# Side-chain changes in an antibody against a DUF3168 protein

The target is a DUF3168 domain-containing protein from Coriobacteriales.

Target sequence: MISLVDAVAGVVKASGVRDVYVCAPSALLCSEPVVVRWRGFTRESRQPDEERGVAELEVLVVRDEDLDAARAASACERALRAASREDLNESLDGVRVLGVDTCPLERVCTDRSGRAVWRVRCLLTVAREM

Starting antibody Fv, numbered sequentially along each chain: VH: QVQLQESGPGLVKPSETLSLTCTVSGFSANFFANHWVRQAPGKGLEWLGVIAAEGSTDYNTPFTSRLTISVDTSKNQFSLKLSSVTAADTAVYYCARSPTFGIGHWGQGTLVTVSS VL: EIVLTQSPDFQSVTPKEKVTITCRASQSVGSNLHWYQQKPDQSPKLLIKHASILASGIPSRFSGSGSGTDFTLTINSLEAEDAATYYCQQDKSTLYTFGQGTKLEIK

Predicted starting complex, target first:
């Protein structure tokens, strides 16, 4: 069984970026991580046999140099924008992705270690079997 | 439909540089990582390296001094160069990519023979 | 470096029987383990991705299981066309590795 977060992490890994972690807070202590994590779910409708809503995930990209972080985050965004619903849905059970949207790339901060942090927010419109 | 096609000389002399091109169609070369894998006759698969969508490369340890993988996005092509070849480098060479998990798209492969 | 060791190296099997191939990783790869089939003179073909997910177009007689260090590929009712060499591969590390391969022949 693959969760929605794991499916998105698969797309991020397909871009070739290194050190991809899923929902692991301690991963941010590693040298130059890419962290894919769940941010929330907003229910939009519920039918007797189906629930629909938007899952928000984020990809955090941490690199020592700002340009490296921006380039890696851009590669993640491009991979997510190019991802087909068919490829994502092939790995899911009980959940179907109906749409994938990315928000504009964000420079989040410089962390306490001086590393650049960039973010790609990913919004997945999904239907879940009830 | 993503398609990958390897091309290059089938015969290379020892000590020279093996040079191959992978032409990508149906998708832009800078959207996903592209891998090179080889297989010596009668042997298993050997991962050579990758060029990531953002342009960084990783090479398998035995090849770090001899291998160069590059991309020309204007031609939608990837290149492999392996310097100082010997008979041990005789193999079928594949270019490949992963759309999500695993290496799902493979070229047909091209045999390169290293012989004097 | 993560070493993948397959068992057996070679197996001769009867059609319609169940076949099990194992792959053991030298350190945990989570579910980052994939299986490939390669027939003579052909490119490898992805069978199972992420330990247990059947790739597109692959018959349901193929299945994968396991996580961490121990993984299994199962063919529940062997067909003659399944005679091939099978490889596991991990992408937990940035240095991808393949197992040494398992060759299946039909008796």
């Amino acid at each position: 069984m693959i969760s929605l977060v794991d499916a998105v992490a698969g797309v991020v890994k397909a871009s070739g970026v290194r050190d991809v972690y899923v929902c692991a807070p301690s991963a941010l202590l590693c040298s130059e991580p890419v962290v894919v994590r769940w941010r929330g779910f907003t229910r939009e409708s519920r039918q007797p046999d189906e629930e629909r809503g938007v899952a928000e995930l984020e990809v955090l990209v941490v690199r020592d140099e700002d340009l490296d972080a921006a380039r890696a985050a851009s590669a993640c965004e491009r991979a997510l924008r190019a991802a087909s619903r068919e490829d994502l849905n092939e790995s899911l059970d009980g959940v179907r992705v109906l749409g994938v949207d990315t928000c504009p790339l964000e420079r989040v901060c410089t962390d306490r270690s001086g590393r650049a942090v960039w973010r790609v927010r990913c919004l997945l419109t999904v239907a879940r079997e009830m | 439909q993503v398609q990958l096609q390897e091309s290059g000389p089938g015969l290379v002399k020892p000590s020279e540089t093996l040079s191959l091109t992978c032409t990508v169609s149906g998708f832009s070369a800078n959207f996903f990582a592209n891998h090179w894998v080889r297989q010596a006759p009668g042997k298993g698969l050997e991962w050579l390296g990758v060029i990531a969508a953002e342009g960084s490369t990783d090479y398998n340890t035995p090849f770090t001094s001899r291998l160069t993988i590059s991309v020309d996005t204007s031609k939608n092509q990837f290149s492999l160069k392996l310097s100082s070849v010997t008979a041990a480098d005789t193999a079928v060479y594949y270019c490949a990519r992963s759309p999500t998990f695993g290496i799902g798209h493979w070229g047909q492969g091209t045999l390169v023979t290293v012989s004097s | 470096e993560i070493v993948l060791t397959q068992s057996p190296d070679f197996q001769s099997v009867t059609p319609k029987e169940k076949v099990t191939i194992t792959c053991r990783a030298s350190q945990s790869v989570g579910s980052n383990l994939h299986w490939y089939q390669q027939k003579p003179d052909q490119s490898p073909k992805l069978l199972i991705k992420h330990a247990s997910i059947l790739a597109s177009g692959i018959p349901s007689r193929f299945s994968g299981s396991g996580s961490g260090t121990d993984f299994t590929l199962t063919i529940n009712s062997l067909e003659a066309e399944d005679a091939a060499t099978y490889y596991c591969q991990q992408d937990k590390s940035t240095l991808y590795t393949f197992g040494q391969g398992t060759k299946l022949e039909i008796k």

The structures and binding outcomes here are all predictions from a computer model of the interface, not measurements.

## 1. Heavy-chain Ala33→Asn

Introduced into the starting design, our first baseline, heavy-chain Ala33→Asn produces a predicted loss in binding. The mutation replaces a methyl group in CDR-H1 with a larger, polar amide. Neither antibody can be placed reliably on the target, so contacts cannot explain the loss. Alanine stays.

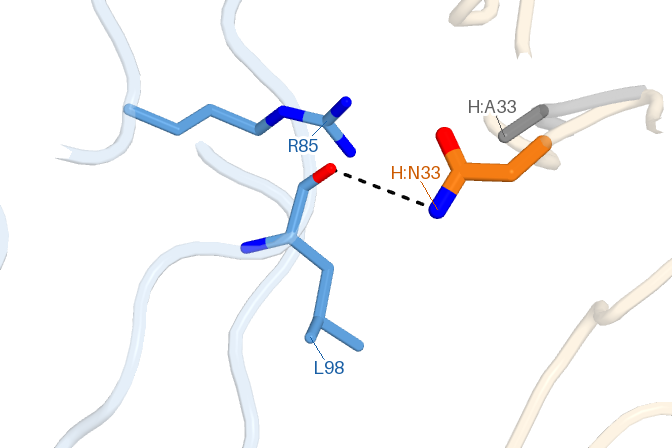
Heavy-chain Ala33→Asn with the old binder laid onto the new pose, showing the old side chain in gray, the new one in orange, and target Arg85 and Leu98 in blue. The close-ups each come from a single predicted structure, whose polar contacts are dashed; only those that persist from model to model count as bonds in the text.

## 2. Heavy-chain Thr100→Ile

Compared with the baseline, heavy-chain Thr100→Ile is predicted to enhance affinity. With threonine at this CDR-H3 position, the binding mode is uncertain. With isoleucine it is well defined, and the side chain lies against target Gly10, Val11, Asp87 and Leu88.

These residues come from two helical stretches and offer a largely nonpolar surface. Trading a hydroxyl for a longer hydrocarbon branch probably covers it better. The mutation joins the baseline.

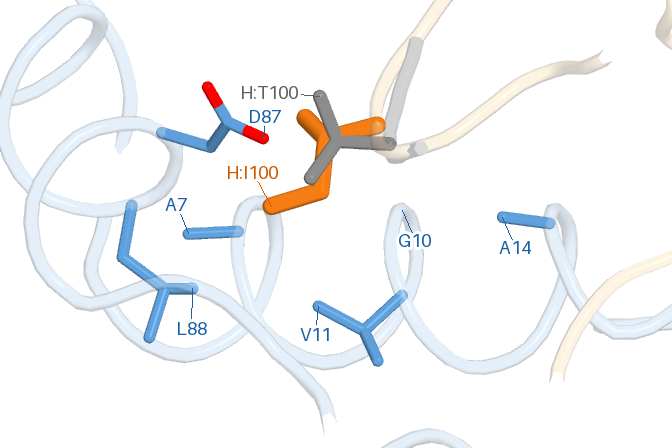
Heavy-chain Thr100→Ile among target Ala7, Gly10, Val11, Ala14, Asp87 and Leu88.

## 3. Heavy-chain Phe32→Trp

In the model, heavy-chain Phe32→Trp renders the antibody far less sticky toward the target. The CDR-H1 phenylalanine rests on three small helical residues, target Ala14, Ala79 and Ala82, whereas the variant has no dependable placement. Tryptophan is also aromatic, but its double ring may be the wrong shape for this spot. Phenylalanine is kept.

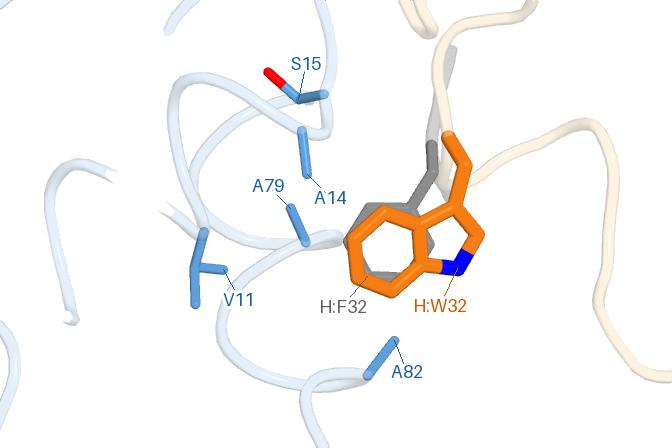
Heavy-chain Phe32→Trp beside target Val11, Ala14, Ser15, Ala79 and Ala82.

## 4. Heavy-chain Asp58→Gln

Given heavy-chain Asp58→Gln, predicted binding stays about level. The CDR-H2 aspartate forms a salt bridge with target Arg18, a loop residue that the neutral glutamine only grazes. Elsewhere, light-chain Lys49 gains a hydrogen bond to target Ser91. That bond may offset the loss, or the salt bridge may contribute little. The baseline retains aspartate.

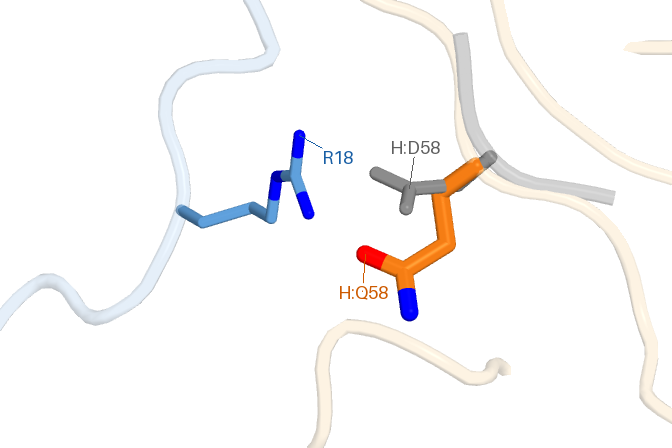
Heavy-chain Asp58→Gln next to target Arg18.

## 5. Heavy-chain Ser56→Asp

It would seem that heavy-chain Ser56→Asp leaves predicted affinity far lower. This CDR-H2 serine has no consistent contact with the target, yet replacing it leaves the whole binding mode uncertain. The contacts do not explain why, though the added charge might disturb the antibody loop. Serine remains.

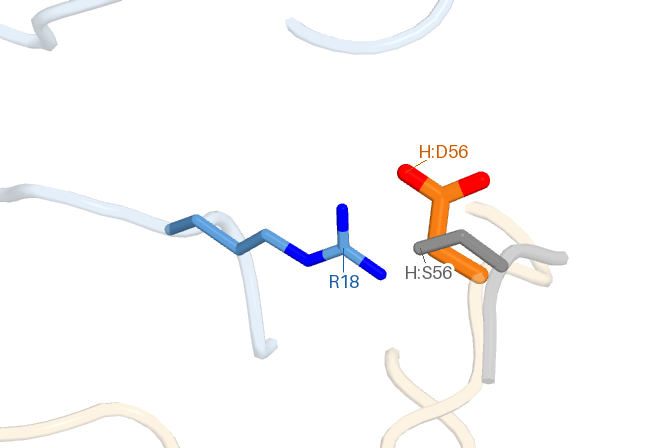
Heavy-chain Ser56→Asp near target Arg18, with the variant laid onto the baseline's pose.

## 6. Heavy-chain Ala52→Gln

For the heavy-chain Ala52→Gln variant, the computed result is a large loss in binding relative to the baseline. The CDR-H2 alanine sits against target Gly16, and with glutamine no convincing complex emerges. Glycine has no side chain, which lets a partner come close to the backbone. A methyl group suits such a narrow gap, while glutamine probably crowds it. Alanine is retained.

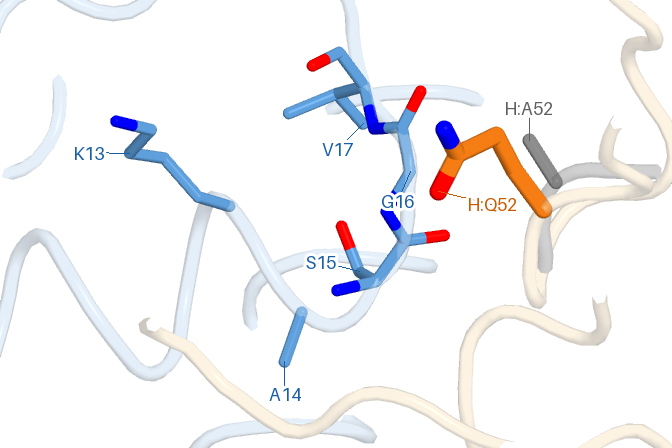
Heavy-chain Ala52→Gln along target Lys13 through Val17, with the variant overlaid on the baseline's pose.

## 7. Heavy-chain Phe32→Leu

Placed in the baseline, heavy-chain Phe32→Leu produces a loss in modelled binding. The ring's packing against target Ala14, Ala79 and Ala82 gives way to an uncertain placement. Leucine is hydrophobic but smaller and branched, so greasiness alone appears insufficient. The penalty is milder than with tryptophan, but phenylalanine stays.

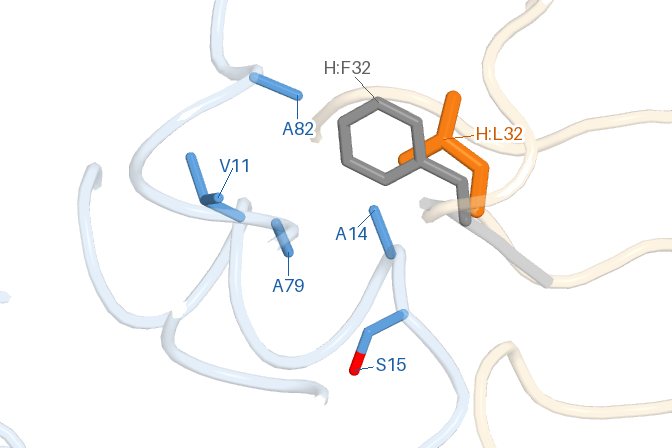
Heavy-chain Phe32→Leu with target Val11, Ala14, Ser15, Ala79 and Ala82.

## 8. Heavy-chain Phe32→Asp

Heavy-chain Phe32→Asp is predicted to reduce affinity sharply compared with the baseline. Without the ring on the three target alanines, the model again cannot settle on a binding mode. Aspartate is short, and its charge is costly to bury among methyl groups, which plausibly explains why it fares worse than leucine. The mutation is dropped.

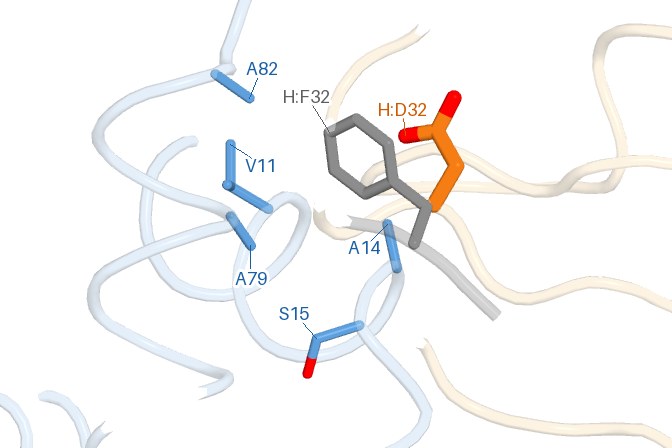
Heavy-chain Phe32→Asp near target Ala14, Ala79 and Ala82, with the variant superimposed on the baseline's pose.

## 9. Heavy-chain Ile100→Val

Heavy-chain Ile100→Val is expected to make the antibody much less sticky. Isoleucine spans target Gly10, Val11, Asp87 and Leu88, but with just one carbon fewer, the antibody has no reliable position. Valine is nearly the same shape as the original threonine. This suggests that removing the hydroxyl is not enough, and that the side chain also needs reach. Isoleucine carries forward.

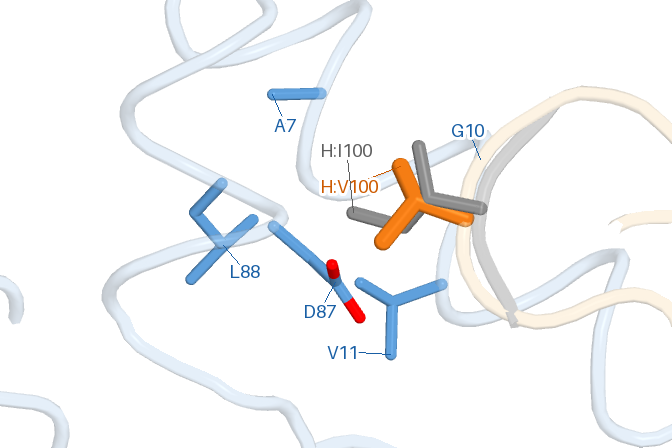
Heavy-chain Ile100→Val among target Ala7, Gly10, Val11, Asp87 and Leu88.

## 10. Light-chain Asp91→Gln

With light-chain Asp91→Gln, computed binding drops. This CDR-L3 aspartate engages target Lys13 through both a salt bridge and a backbone hydrogen bond, while the variant's placement is unclear. Glutamine is longer and uncharged, so it probably makes a poorer partner for the positive lysine. Aspartate stays.

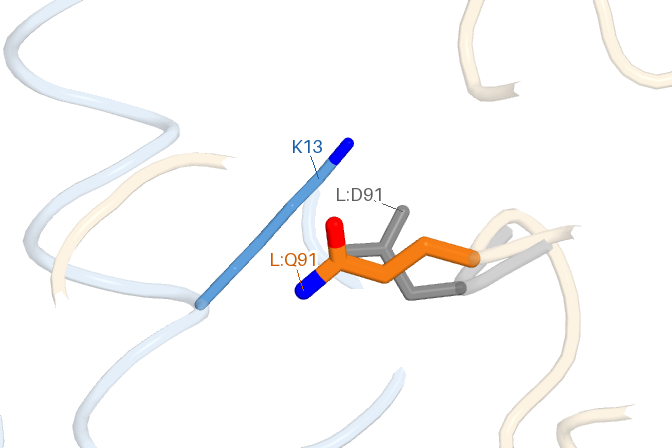
Light-chain Asp91→Gln beside target Lys13.

## 11. Light-chain Asn32→Tyr

Light-chain Asn32→Tyr appears to leave predicted affinity higher. The CDR-L1 asparagine hydrogen-bonds to target Lys13, and tyrosine packs against that residue instead. Meanwhile, light-chain His50 loses its contact with target Ile2.

Lysine has a hydrocarbon stem as well as a charged tip, so it can accept either kind of partner. The asparagine's hydrogen bond seems dispensable, though this comparison does not establish that the ring itself brings the gain. Tyrosine enters the baseline.

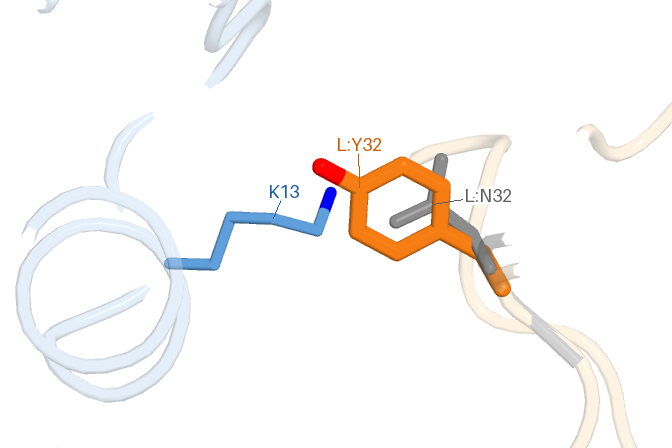
Light-chain Asn32→Tyr next to target Lys13.

## 12. Heavy-chain Ala33→Met

When the heavy-chain Ala33→Met variant is modelled, the result is a large loss in binding against the baseline. The alanine's backbone hydrogen-bonds to the backbone of target Ala14, and methionine yields no trustworthy complex. Such a bond requires the two main chains to lie close together, probably leaving little room for a larger side chain. That reading also fits the earlier loss with asparagine. Alanine is kept.

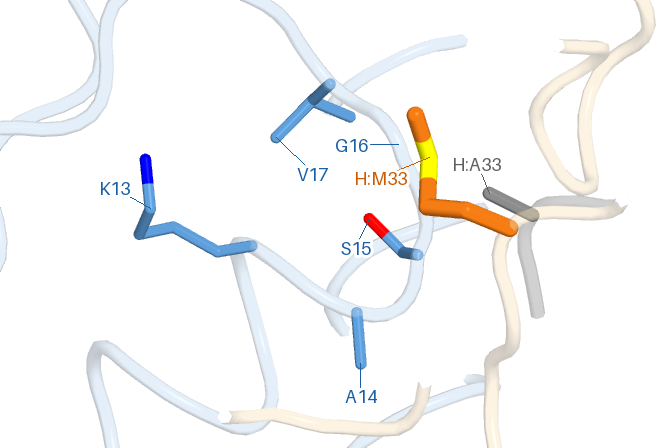
Heavy-chain Ala33→Met along target Lys13 through Val17, with the variant laid onto the baseline's pose.

## 13. Heavy-chain Phe31→Asp

Introduced into the baseline, heavy-chain Phe31→Asp produces a predicted gain in binding. Both the old and new CDR-H1 residues touch target Ala82. The new contacts are two backbone hydrogen bonds elsewhere, linking heavy-chain Asn30 to target Arg78 and light-chain Lys92 to target Lys13.

A smaller side chain may let the loop settle closer, and its negative charge may suit the nearby target Arg78. Aspartate is carried forward.

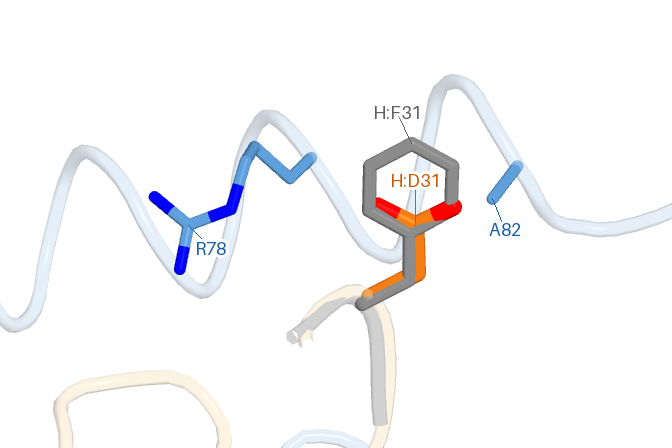
Heavy-chain Phe31→Asp with target Arg78 and Ala82.

## 14. Heavy-chain Pro99→Ala

Relative to the baseline, heavy-chain Pro99→Ala is predicted to enhance affinity. The CDR-H3 proline only brushes target Val11, Ala14 and Asp87, and alanine keeps just the faint contact with Ala14. Around it, heavy-chain Ser98 now rests on target Ala14, and heavy-chain Phe32 exchanges target Ala82 for Ala83. Light-chain Lys92 loses its recently gained bond to target Lys13.

Proline constrains the backbone, so removing it may help indirectly by letting other residues seat better. Alanine becomes part of the baseline.

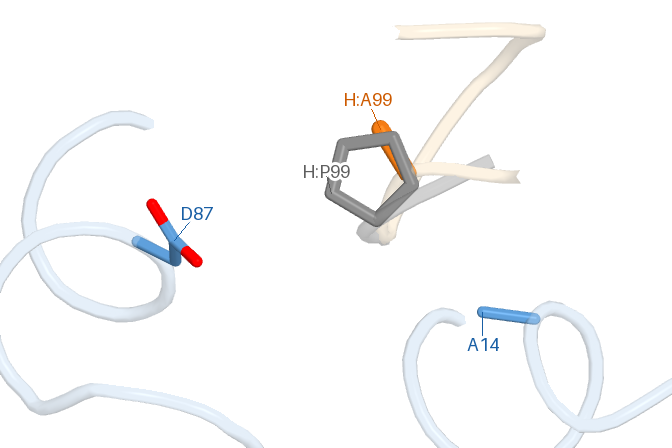
Heavy-chain Pro99→Ala near target Ala14 and Asp87.

## 15. Light-chain Tyr32→Thr

In the prediction, light-chain Tyr32→Thr leaves the antibody about as sticky as before. Tyrosine lies against target Lys13, while the shorter threonine hardly reaches it. Close aromatic packing therefore seems optional in this baseline, and the earlier gain may owe something to removing asparagine. With no clear advantage for threonine, tyrosine stays.

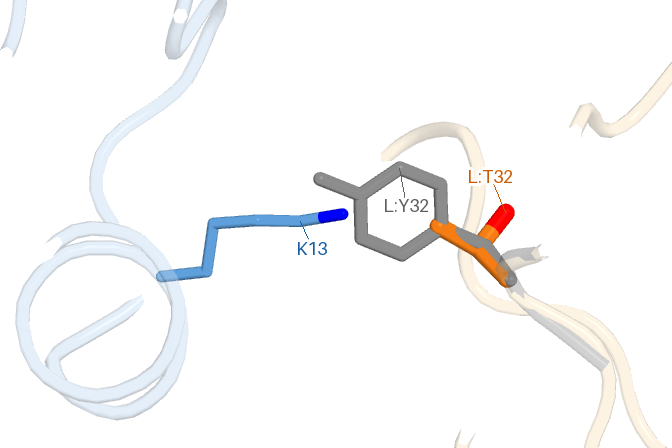
Light-chain Tyr32→Thr beside target Lys13.

## 16. Heavy-chain Ile100→Phe

Given heavy-chain Ile100→Phe, modelled binding stays roughly level. Phenylalanine keeps the contacts with target Gly10, Val11, Asp87 and Leu88 and extends to Ala83. In turn, heavy-chain Phe32 gives up target Ala83 and returns to Ala82. The two side chains seem to share out the same surface differently, with little net benefit. Isoleucine is retained.

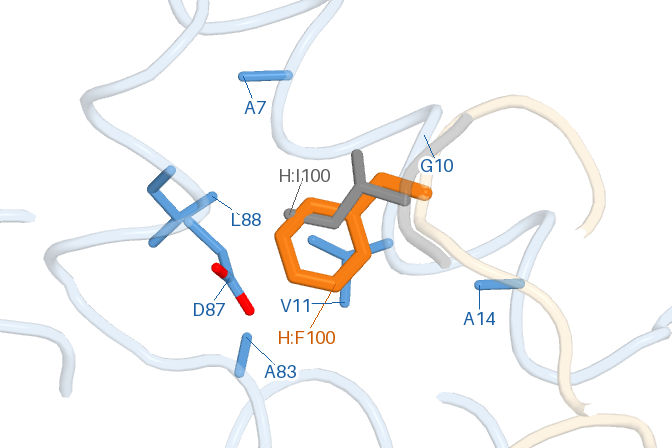
Heavy-chain Ile100→Phe among target Gly10, Val11, Ala83, Asp87 and Leu88.

## The best design and what the target wants

The best design is variant 14, which combines heavy-chain Phe31→Asp + Pro99→Ala + Thr100→Ile with light-chain Asn32→Tyr. It is predicted to bind far better than the starting antibody, and its interface is modelled with confidence.

Final sequence: VH: QVQLQESGPGLVKPSETLSLTCTVSGFSANDFANHWVRQAPGKGLEWLGVIAAEGSTDYNTPFTSRLTISVDTSKNQFSLKLSSVTAADTAVYYCARSAIFGIGHWGQGTLVTVSS VL: EIVLTQSPDFQSVTPKEKVTITCRASQSVGSYLHWYQQKPDQSPKLLIKHASILASGIPSRFSGSGSGTDFTLTINSLEAEDAATYYCQQDKSTLYTFGQGTKLEIK

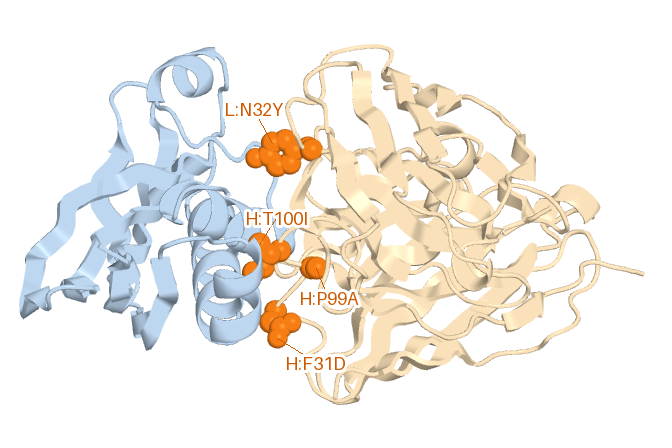
The whole final complex, with the target in pale blue, the antibody in pale orange, and side chains that differ from the start as orange spheres.

The predictions favor well-fitted hydrophobic side chains against the target's helices. Heavy-chain position 100 covers target Gly10, Val11, Asp87 and Leu88, where isoleucine and phenylalanine both serve, but valine and threonine fall short. Heavy-chain position 32 covers target Ala14, Ala79 and Ala83, and prefers phenylalanine over leucine and especially over tryptophan or aspartate.

Along target Ala14 to Gly16, where a helix runs into a loop, the predictions favor small residues. Heavy-chain Ala33 and Ala52 both outperform the larger replacements tried. Away from the main anchors, aspartate beats phenylalanine at heavy-chain position 31, and alanine beats proline at heavy-chain position 99.

Around target Lys13, light-chain position 91 prefers aspartate to glutamine, although the final model shows only its backbone hydrogen bond. Light-chain position 32 accepts tyrosine or threonine. The salt bridge from heavy-chain Asp58 to target Arg18 appears replaceable.

Other contacts go untested by mutation, including heavy-chain Phe101 against target Ile2 and Gly10, the backbone pairing of heavy-chain Ala53 with target Ser15, and the salt bridge from light-chain Lys49 to target Glu90.

On these predictions, the things to avoid are shrinking either hydrophobic anchor, adding bulk where the backbones meet, and placing aspartate at heavy-chain position 32 or 56.